# Designing a nanobody against a HutD-family protein

The target is a HutD-family protein from unclassified Xanthomonadaceae: MSDEIQIVRFAQTTRQRWRNDGGWTREIARHGDADEWHWRLSLAEVEQDGAFSLFPGIEREIVLLSGAGMAFEFADGERAMLTPESPRLRFDGGRKLHSRLLAGATTDFNLMWSPAHYRTQMWLRPLVGASTLFAAPPQTWVLHMISGTAQLQDADNQQLHTGDTLVLRGGQCRSRQRLEATGSAIVICLEAQD

The starting nanobody, numbered sequentially along its chain, is: EVQLQESGGGLVQAGGSLRLSCAASGSTSGIYAMGWYRQAPGKQREVVAVIWSSGDTFYVDSVKGRFTISRDNAKNTVYLQMNSLKPEDTAVYYCNVKIGSGKGRYEWGKGTLVTVSS

Computed backbone of the complex, before any changes:
């Protein structure tokens, strides 16, 4: 595999228990300096009501993967929800919030990034048949499998399954990944900015 | 340990109204939240409305302004007043209670069918 491609298998990730014992986090990938990441991907299992960790200076987007969802209340009284009908929410990671589970535990995909260093776009996409990802510098593209499978035709026909993640970087020139897939995925463009 | 009995479902014309009731019995101390959820054929069960012990309420956007959740604490009963019903509201409606805050424990009713004809 070239340095422009990274495949993270769900089975390779390690769960870390929250200090408050309310859930688990699995880090998928991060990018930045050794002690200062500029973007980070993770999976969370939320098992009880409670506060989220604060990340000052960081933007956050959450996608509900399973469960009935959560109601959010921010410290200023603003409310939002994350449900199967409205499964994604973007917010400032430095905002204090309290979440309440609607009916049991959830699993969630988290994108976090420094807006000083990156712009992001996210799509929830059905995947049916052939497609091609291109990553032109300074872009990084992410494909996270929600359901189904994807065969990576430019990476020795390796298959991605539910929970697996592809990171495609636009190194010194445009990178390409052709894929044959059936299912659904989160697709993210992370673009470095000066 | 907590048993839930839904009632009030049925067939109604579009634009009509129904009132669902869900009575909780058994070990009902510690009810933290009560709610209504629905499941249309071929779809996942979805939240409709929740009422917490504080009196706070939450509604999914598709029912705001048309549905009202309320509770009678003396009877351990939650209600859903459904006005201006649409064919898209057709589903089995389930009552749910959460016992205890935090992680808690959830109990579900068996459901009551609401059919809205055009």
């Amino acid at each position: 595999m070239s340095d422009e491609i990274q495949i993270v298998r769900f089975a390779q990730t390690t769960r870390q228990r929250w200090r408050n014992d309310g859930g688990w986090t699995r880090e998928i990938a991060r990018h930045g300096d050794a002690d200062e990441w500029h973007w980070r991907l993770s999976l969370a299992e939320v098992e009880q009501d409670g506060a989220f960790s604060l990340f000052p200076g960081i933007e956050r987007e959450i996608v509900l993967l399973s469960g009935a969802g959560m109601a959010f209340e921010f410290a200023d009284g603003e409310r939002a929800m994350l449900t199967p009908e409205s499964p994604r929410l973007r917010f400032d990671g430095g905002r204090k919030l309290h979440s309440r589970l609607l009916a049991g535990a959830t699993t969630d995909f988290n994108l976090m990034w420094s807006p000083a260093h990156y712009r992001t776009q996210m799509w929830l996409r059905p995947l049916v048949g052939a497609s091609t990802l291109f990553a032109a510098p300074p872009q990084t593209w992410v494909l996270h499998m929600i359901s189904g499978t994807a065969q990576l035709q430019d990476a020795d026909n390796q298959q991605l399954h539910t929970g697996d993640t592809l990171v495609l970087r636009g190194g010194q020139c445009r990178s390409r990944q052709r894929l044959e897939a059936t299912g659904s995925a989160i697709v993210i463009c992370l673009e470095a900015q000066d | 340990e907590v048993q839930l009995q839904e009632s009030g479902g049925g067939l109604v014309q579009a634009g009509g109204s129904l009132r669902l009731s869900c009575a909780a019995s058994g070990s009902t101390s510690g009810i933290y939240a009560m709610g209504w959820y629905r499941q249309a054929p071929g779809k996942q069960r979805e939240v409709v409305a929740v009422i917490w012990s504080s009196g706070d309420t939450f509604y999914v956007d598709s029912v705001k302004g048309r549905f009202t959740i309320s509770r009678d604490n003396a009877k351990n009963t939650v209600y859903l007043q459904m006005n201006s019903l649409k064919p898209e509201d057709t589903a089995v409606y389930y009552c749910n209670v959460k016992i205890g805050s935090g992680k808690g424990r959830y109990e579900w009713g068996k459901g009551t069918l609401v059919t809205v004809s055009s």

All structures and effects described here are unverified predictions from a structural model.

## Step 1: Tyr32 to Asp and Ala33 to Met

With these two CDR1 mutations, the modelled interaction gets stronger. Tyr32 only grazes the target's Asp49 and Arg100, and Asp32 makes no consistent contact. Ala33 has no lasting contact either, but the longer Met33 reaches the target's Leu102. In CDR3, Lys103 also gains a salt bridge to the target's Glu47. The added hydrophobic contact is a plausible cause, though the mutations arrive together. Both carry forward.

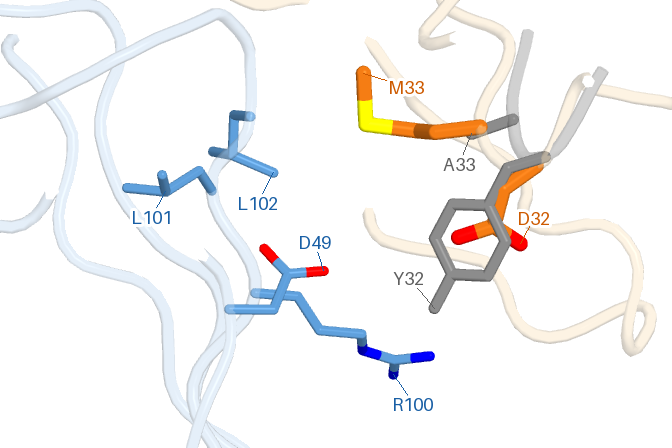
Tyr32 to Asp and Ala33 to Met, with old side chains gray, new ones orange, and the target's Asp49, Arg100 and Leu102 blue. Throughout, dashed lines are the polar contacts of just the one model drawn; the text follows the consensus of the predictions, so the two can differ.

## Step 2: Val50 to Thr and Thr57 to Asn

This CDR2 pair weakens the modelled interaction and is dropped. Val50 rests against the target's Leu102, which the more polar Thr50 hardly reaches, and the binder's Met33 and Tyr37 lose their packing there too. Asn57 lacks Thr57's backbone hydrogen bond to the target's Arg79. Disturbing the hydrophobic cluster around Leu102 may account for the loss.

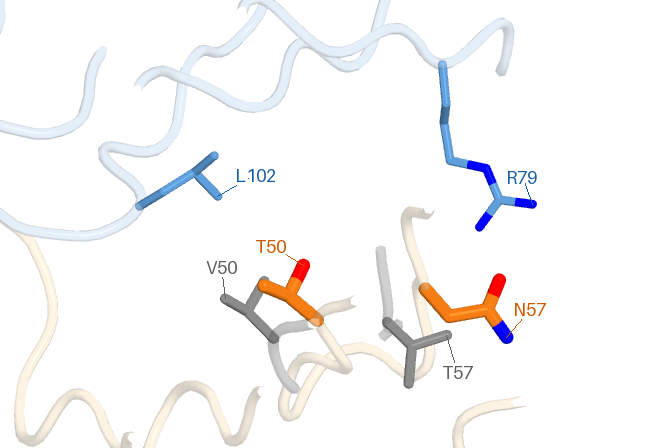
Val50 to Thr and Thr57 to Asn, with the target's Arg79 and Leu102.

## Step 3: Met33 to Leu and Phe58 to Trp

The modelled interaction holds steady after these mutations. Leu33 takes over methionine's contact with the target's Leu102. In CDR2, Phe58 lies against the target's Ala71 and Met81, and the larger Trp58 also covers Phe72, Arg79 and Ala80. However, the binder's Val60 and Ser62 lose contacts with the target's Glu85, perhaps offsetting that extra coverage. Neither mutation is kept.

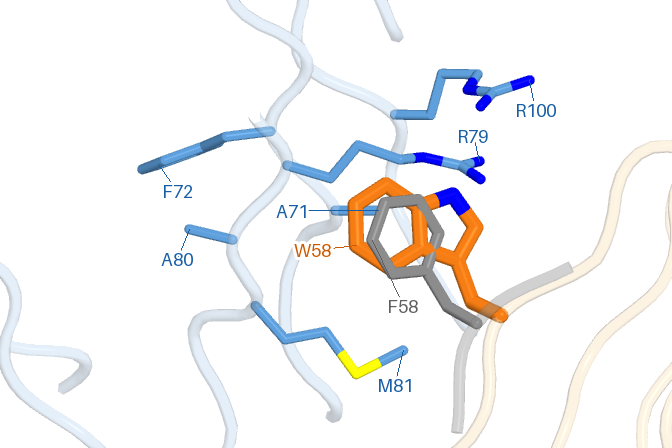
Phe58 to Trp, with the target's Ala71, Phe72, Arg79, Ala80 and Met81.

## Step 4: Trp52 to Phe and Tyr59 to Ala

Two CDR2 side chains shrink, and the modelled interaction strengthens. Trp52 touches the target's Arg100 and Leu102, while Phe52 keeps only Arg100. Position 59 just brushes the target's Met81 either way.

The gains come in the framework: Val47 meets the target's Met81, Asp61 forms a backbone hydrogen bond to its Glu85, and Glu46 leaves that like charge to rest against its Pro84. Less bulk may let the binder settle differently. Both mutations join the best design so far.

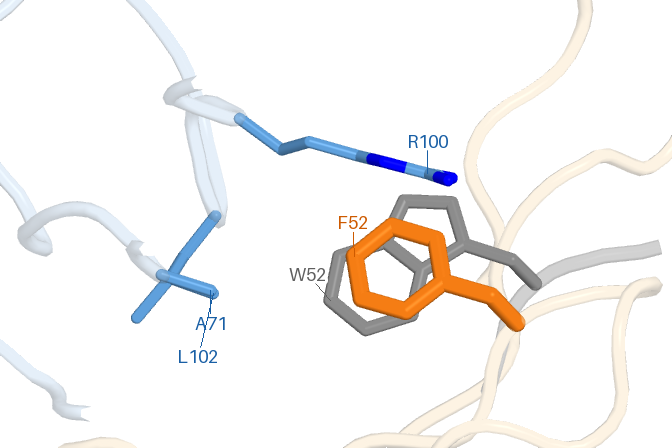
Trp52 to Phe, with the target's Ala71, Arg100 and Leu102.

## Step 5: Asn96 to Leu and Lys98 to Asp

These CDR3 mutations leave the modelled interaction about where it was. Like Asn96, Leu96 only skims the target near Leu102. Asp98 replaces lysine's salt bridge to the target's Asp49 with a like-charge encounter, which would normally be costly. New contacts, including the binder's Tyr37 against the target's Leu102, may compensate. The pair is set aside.

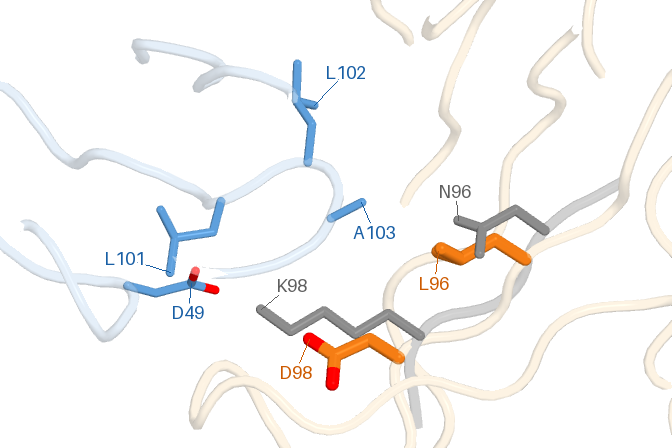
Asn96 to Leu and Lys98 to Asp, with the target's Asp49, Leu102 and Ala103.

## Step 6: Thr57 to Val

On its own, this mutation makes no real difference to the modelled interaction. In the best design so far, Thr57 only grazes the target's Arg79, while the similarly shaped Val57 makes a backbone hydrogen bond to it. Threonine's hydroxyl seems dispensable, but Thr57 stays.

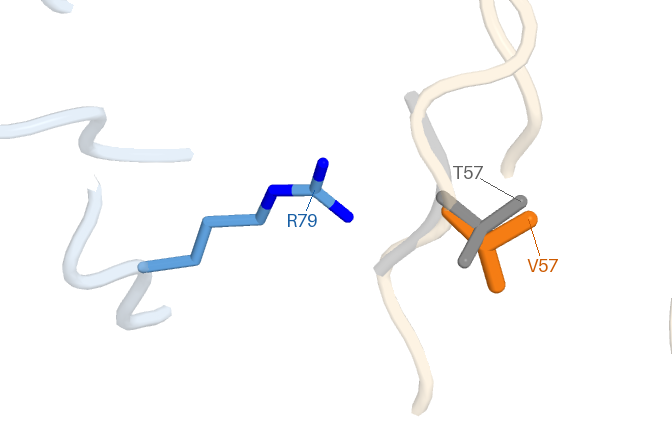
Thr57 to Val, with the target's Arg79.

## Step 7: Phe52 to Arg and Lys98 to Glu

The modelled interaction becomes far weaker, and the pair is discarded. The variant cannot be placed reliably on the target, so its contacts are unknown. In the earlier arrangement, Arg52 would face the target's Arg100 and Glu98 its Asp49, putting like charges together at both sites. Since Asp98 was tolerated in step 5, Arg52 is the stronger suspect, though it is not tested alone.

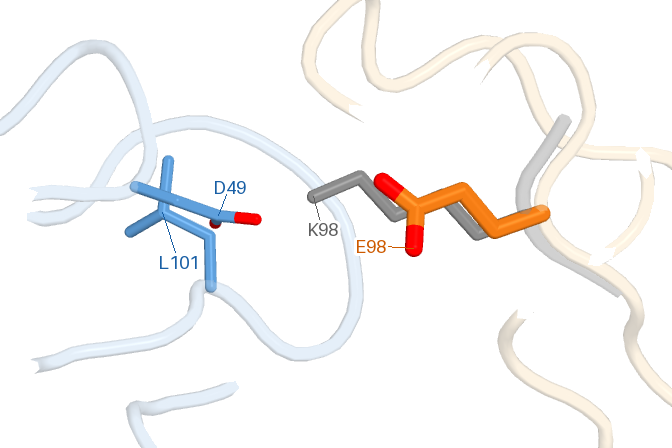
Lys98 to Glu, laid onto the earlier design's pose, with the target's Asp49 and Leu101.

## Step 8: Thr57 to Ser and Phe58 to Ile

Together, these mutations greatly weaken the modelled interaction. Ser57 makes a backbone hydrogen bond to the target's Arg79. Ile58 keeps phenylalanine's contacts with the target's Arg79, Ala80 and Met81 but loses Ala71 and Phe72. The framework gains of step 4 also partly unravel, with Glu46 back beside the target's Glu85 and Asp61's hydrogen bond gone. Isoleucine may fit poorly, offering neither a broad ring nor a charge. Both mutations are dropped.

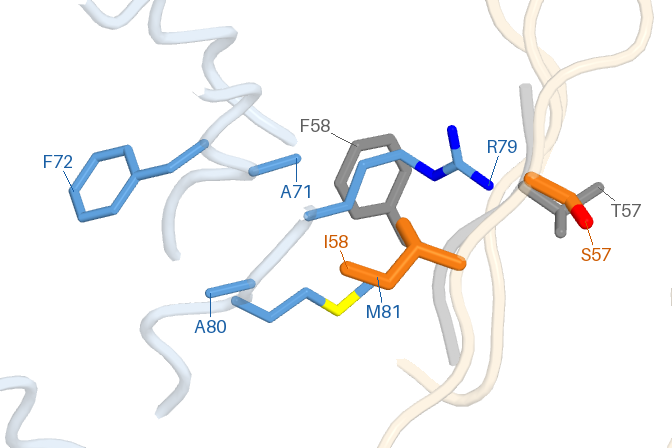
Thr57 to Ser and Phe58 to Ile, with the target's Ala71, Phe72, Arg79, Ala80 and Met81.

## Step 9: Phe58 to Asp

This single mutation yields a stronger modelled interaction. Asp58 gives up most of the ring's packing but still touches the target's Met81, and it forms a salt bridge with the target's Arg79, already paired with the binder's Asp56. Matching that positive charge appears to be worth more than covering the surrounding surface. Asp58 carries forward.

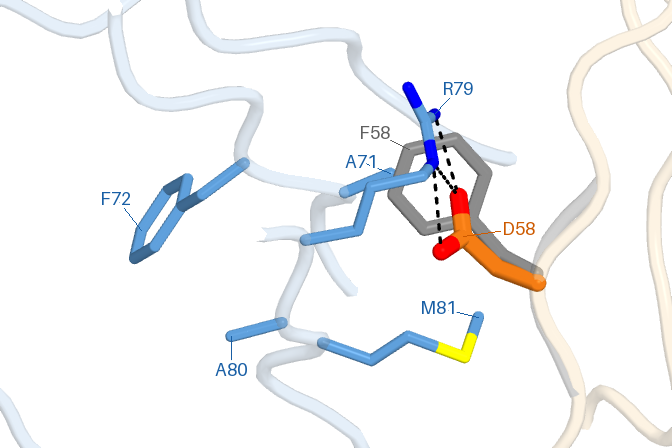
Phe58 to Asp, with the target's Ala71, Phe72, Arg79, Ala80 and Met81.

## Step 10: Asp56 to Glu and Gly102 to Phe

Little changes in the modelled interaction, and neither mutation is adopted. In CDR2, Glu56 preserves aspartate's salt bridge to the target's Arg79. In CDR3, Phe102 keeps glycine's backbone hydrogen bonds with the target's Asp49 and adds a contact with its Gln48. That main-chain grip apparently leaves room for a large side chain without rewarding it.

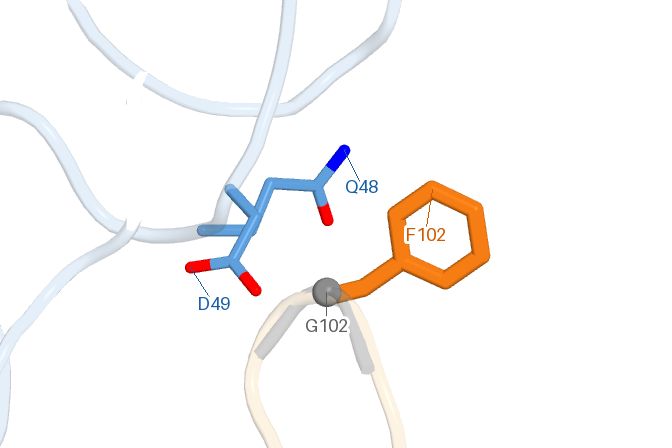
Gly102 to Phe, with the target's Gln48 and Asp49.

## Step 11: Phe52 to Leu and Ala59 to Gly

With this pair, the modelled interaction is about as strong as before. Phe52 now lies against the target's Ala71 and Arg100. Leu52 retains only Arg100, but the binder's Met33 moves in against that arginine too, possibly making up the difference. Gly59, like alanine, scarcely meets the target's Met81. The best design so far is unchanged.

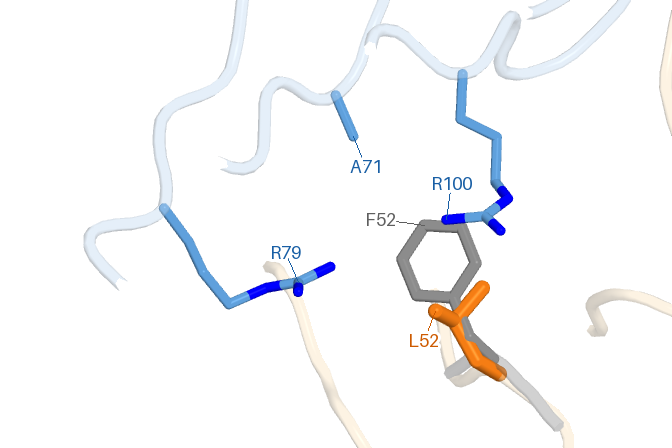
Phe52 to Leu, with the target's Ala71, Arg79 and Arg100.

## Step 12: Asp56 to Gln and Thr57 to Asp

Shifting the negative charge one position along CDR2 weakens the modelled interaction. Gln56 trades the salt bridge with the target's Arg79 for a hydrogen bond to its Glu73, and Asp57 offers Arg79 only a backbone hydrogen bond. The binder's Asp58 loses its salt bridge as well. Leaving Arg79 without an acidic partner is a likely cause, and the pair is rejected.

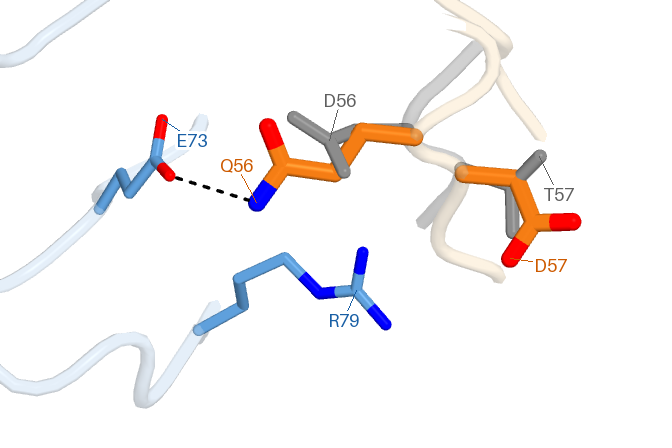
Asp56 to Gln and Thr57 to Asp, with the target's Glu73 and Arg79.

## Step 13: Ala59 to Gly and Gly102 to Thr

The modelled interaction neither gains nor loses appreciably. Position 59 again stays at the fringe of the target's Met81. Thr102 adds a contact with the target's Gln48 and, of glycine's hydrogen bonds to Asp49, keeps the one between the two backbones. Neither side chain seems to matter much, and neither mutation is retained.

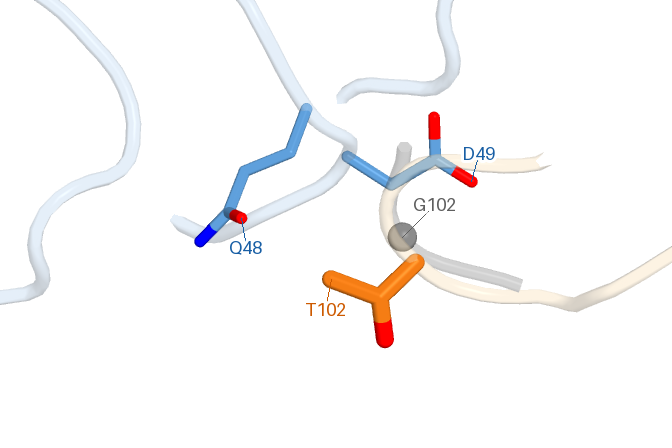
Gly102 to Thr, with the target's Gln48 and Asp49.

## Step 14: Thr57 to Gln and Tyr106 to Ser

These mutations have no clear effect on the modelled interaction and are left behind. Gln57, like threonine, only brushes the target's Arg79. In CDR3, Tyr106 covers the target's Ala103 and Gly104 and hydrogen bonds to the Gly104 backbone, all of which the small Ser106 largely forfeits. The binder's Lys98 gains a hydrogen bond to the backbone of the target's Leu101, but the contacts do not fully explain why losing the ring costs so little.

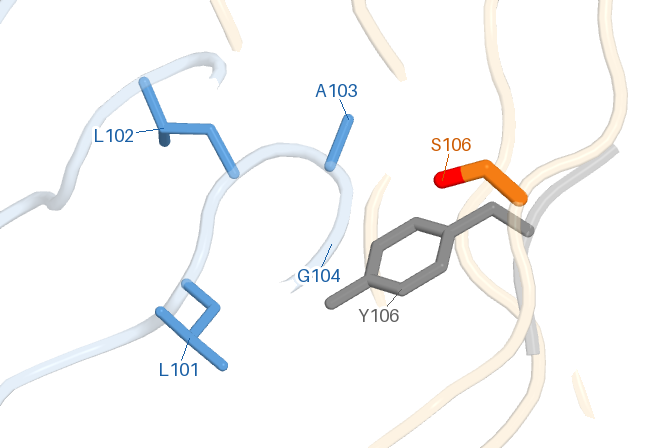
Tyr106 to Ser, with the target's Leu101, Leu102, Ala103 and Gly104.

## Step 15: Met33 to Val and Phe52 to Leu

A weaker modelled interaction follows, so both mutations are dropped. The short Val33 touches the target's Arg100 instead of Leu102, and Leu52 again keeps Arg100 while losing Ala71. The binder's Val47 also parts from the target's Met81. Because Leu52 was tolerated in step 11, the likelier problem is that valine lacks the reach of methionine or leucine at position 33.

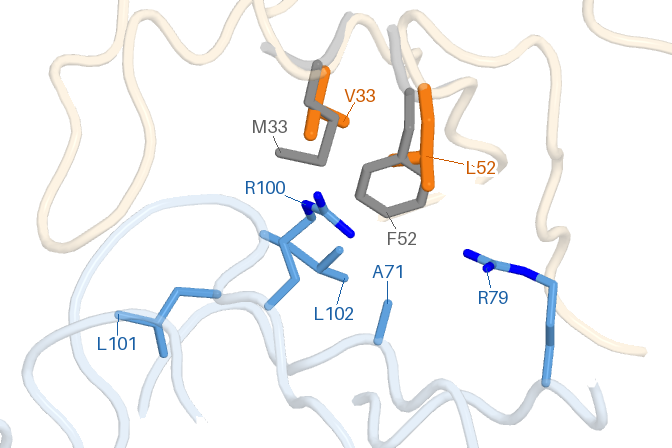
Met33 to Val and Phe52 to Leu, with the target's Ala71, Arg100 and Leu102.

## Step 16: Asp32 to Tyr and Gly102 to Pro

The modelled interaction stays roughly level. By now Asp32 forms a salt bridge with the target's Arg100 but also sits near its negatively charged Asp49. Tyr32 avoids that repulsion and meets Arg100 through packing and a hydrogen bond, apparently an even trade. Pro102 rests against the target's Gln48 and Asp49, preserving the backbone-to-backbone bond. The result hints that Met33 mattered more than Asp32 in step 1. Neither mutation is kept.

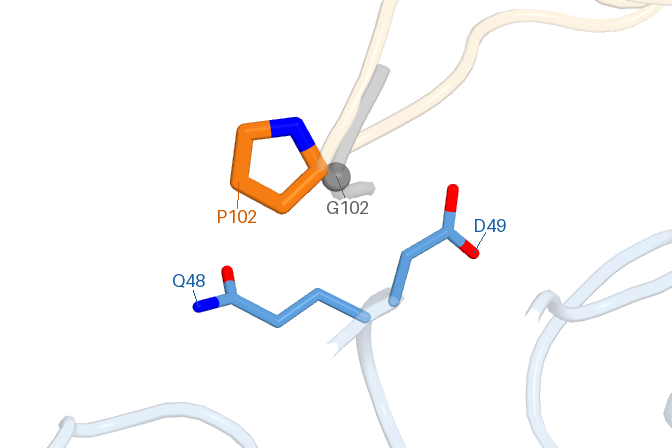
Gly102 to Pro, with the target's Gln48 and Asp49.

## Step 17: Asp58 to Val and Lys98 to Ala

Removing these two charges makes the modelled interaction much weaker. Val58 touches the target's Arg79 and Met81 but cannot form a salt bridge. Ala98 loses lysine's bridge to the target's Asp49, and the binder's Gly102 loses its bond to that residue's backbone. Either mutation could be responsible, although valine branches close to the backbone, like the isoleucine in step 8. The pair is discarded.

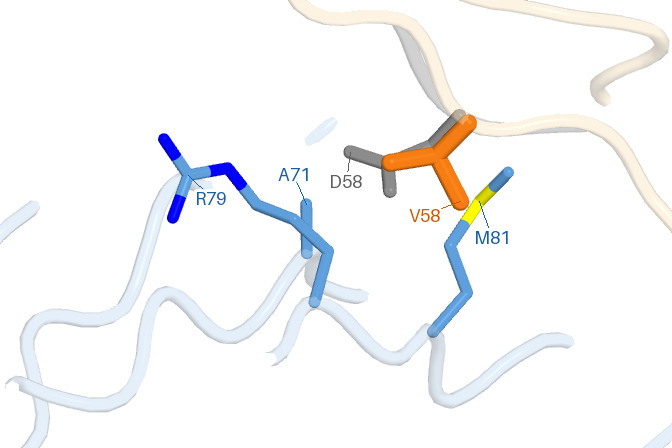
Asp58 to Val, with the target's Ala71, Arg79 and Met81.

## Step 18: Asp56 to Asn and Lys98 to Arg

The modelled interaction comes out much the same, and the pair is not adopted. Asn56 still touches the target's Arg79 without a salt bridge, suggesting that Asp58 may suffice as its acidic partner. Arg98 keeps the bridge to the target's Asp49 and hydrogen bonds to its Leu101 backbone, but approaches its positively charged Arg100. The binder's Gly102 also loses its bonds to Asp49, so gains and losses may cancel.

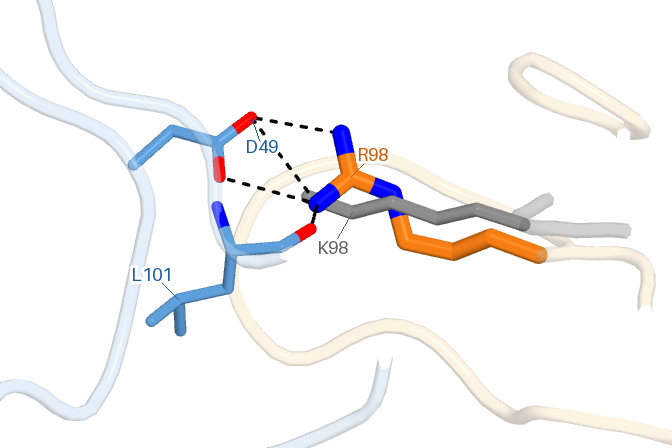
Lys98 to Arg, with the target's Asp49 and Leu101.

## The final design

The best design overall comes from step 9 and carries Tyr32 to Asp, Ala33 to Met, Trp52 to Phe, Phe58 to Asp and Tyr59 to Ala. Its modelled interaction is far stronger than the starting nanobody's, and its interface is predicted with confidence.

Its sequence is: EVQLQESGGGLVQAGGSLRLSCAASGSTSGIDMMGWYRQAPGKQREVVAVIFSSGDTDAVDSVKGRFTISRDNAKNTVYLQMNSLKPEDTAVYYCNVKIGSGKGRYEWGKGTLVTVSS

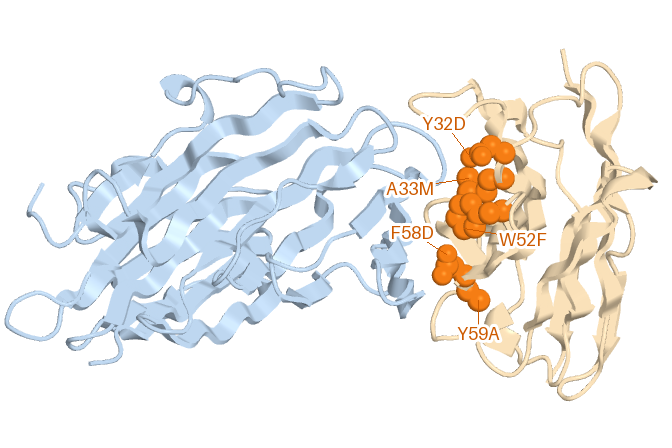
The final complex, with the target pale blue, the binder pale orange, and side chains that differ from the start as orange spheres.

## What this target wants from a binder

The predictions favor hydrophobic side chains around the target's Leu102: methionine or leucine at binder position 33, supported by Val47 and Val50. The framework extends this surface, with Tyr37 and Trp108 against the target's Ala103, and Glu46, Val47 and residues 60 to 62 along its Met81 to Glu85 stretch.

They also favor an acidic partner for the target's Arg79. Aspartate at binder position 58 is the only mutation shown to help on its own, while position 56 accepts Asp, Glu or Asn. Against the target's Arg100, phenylalanine or leucine suits binder position 52.

At the target's Asp49, the binder's Lys98 or an arginine supplies a salt bridge, although one variant manages without it. Binder position 102 works mainly through its backbone and accepts varied side chains, and position 59 can be small.

The predictions argue against leaving the target's Arg79 without a salt bridge. They also disfavor binder variants with Val33, Thr50, Arg52, or Ile or Val at 58, and those with Glu or Ala at 98. Each of these appears only alongside another mutation, so the individual blame remains uncertain.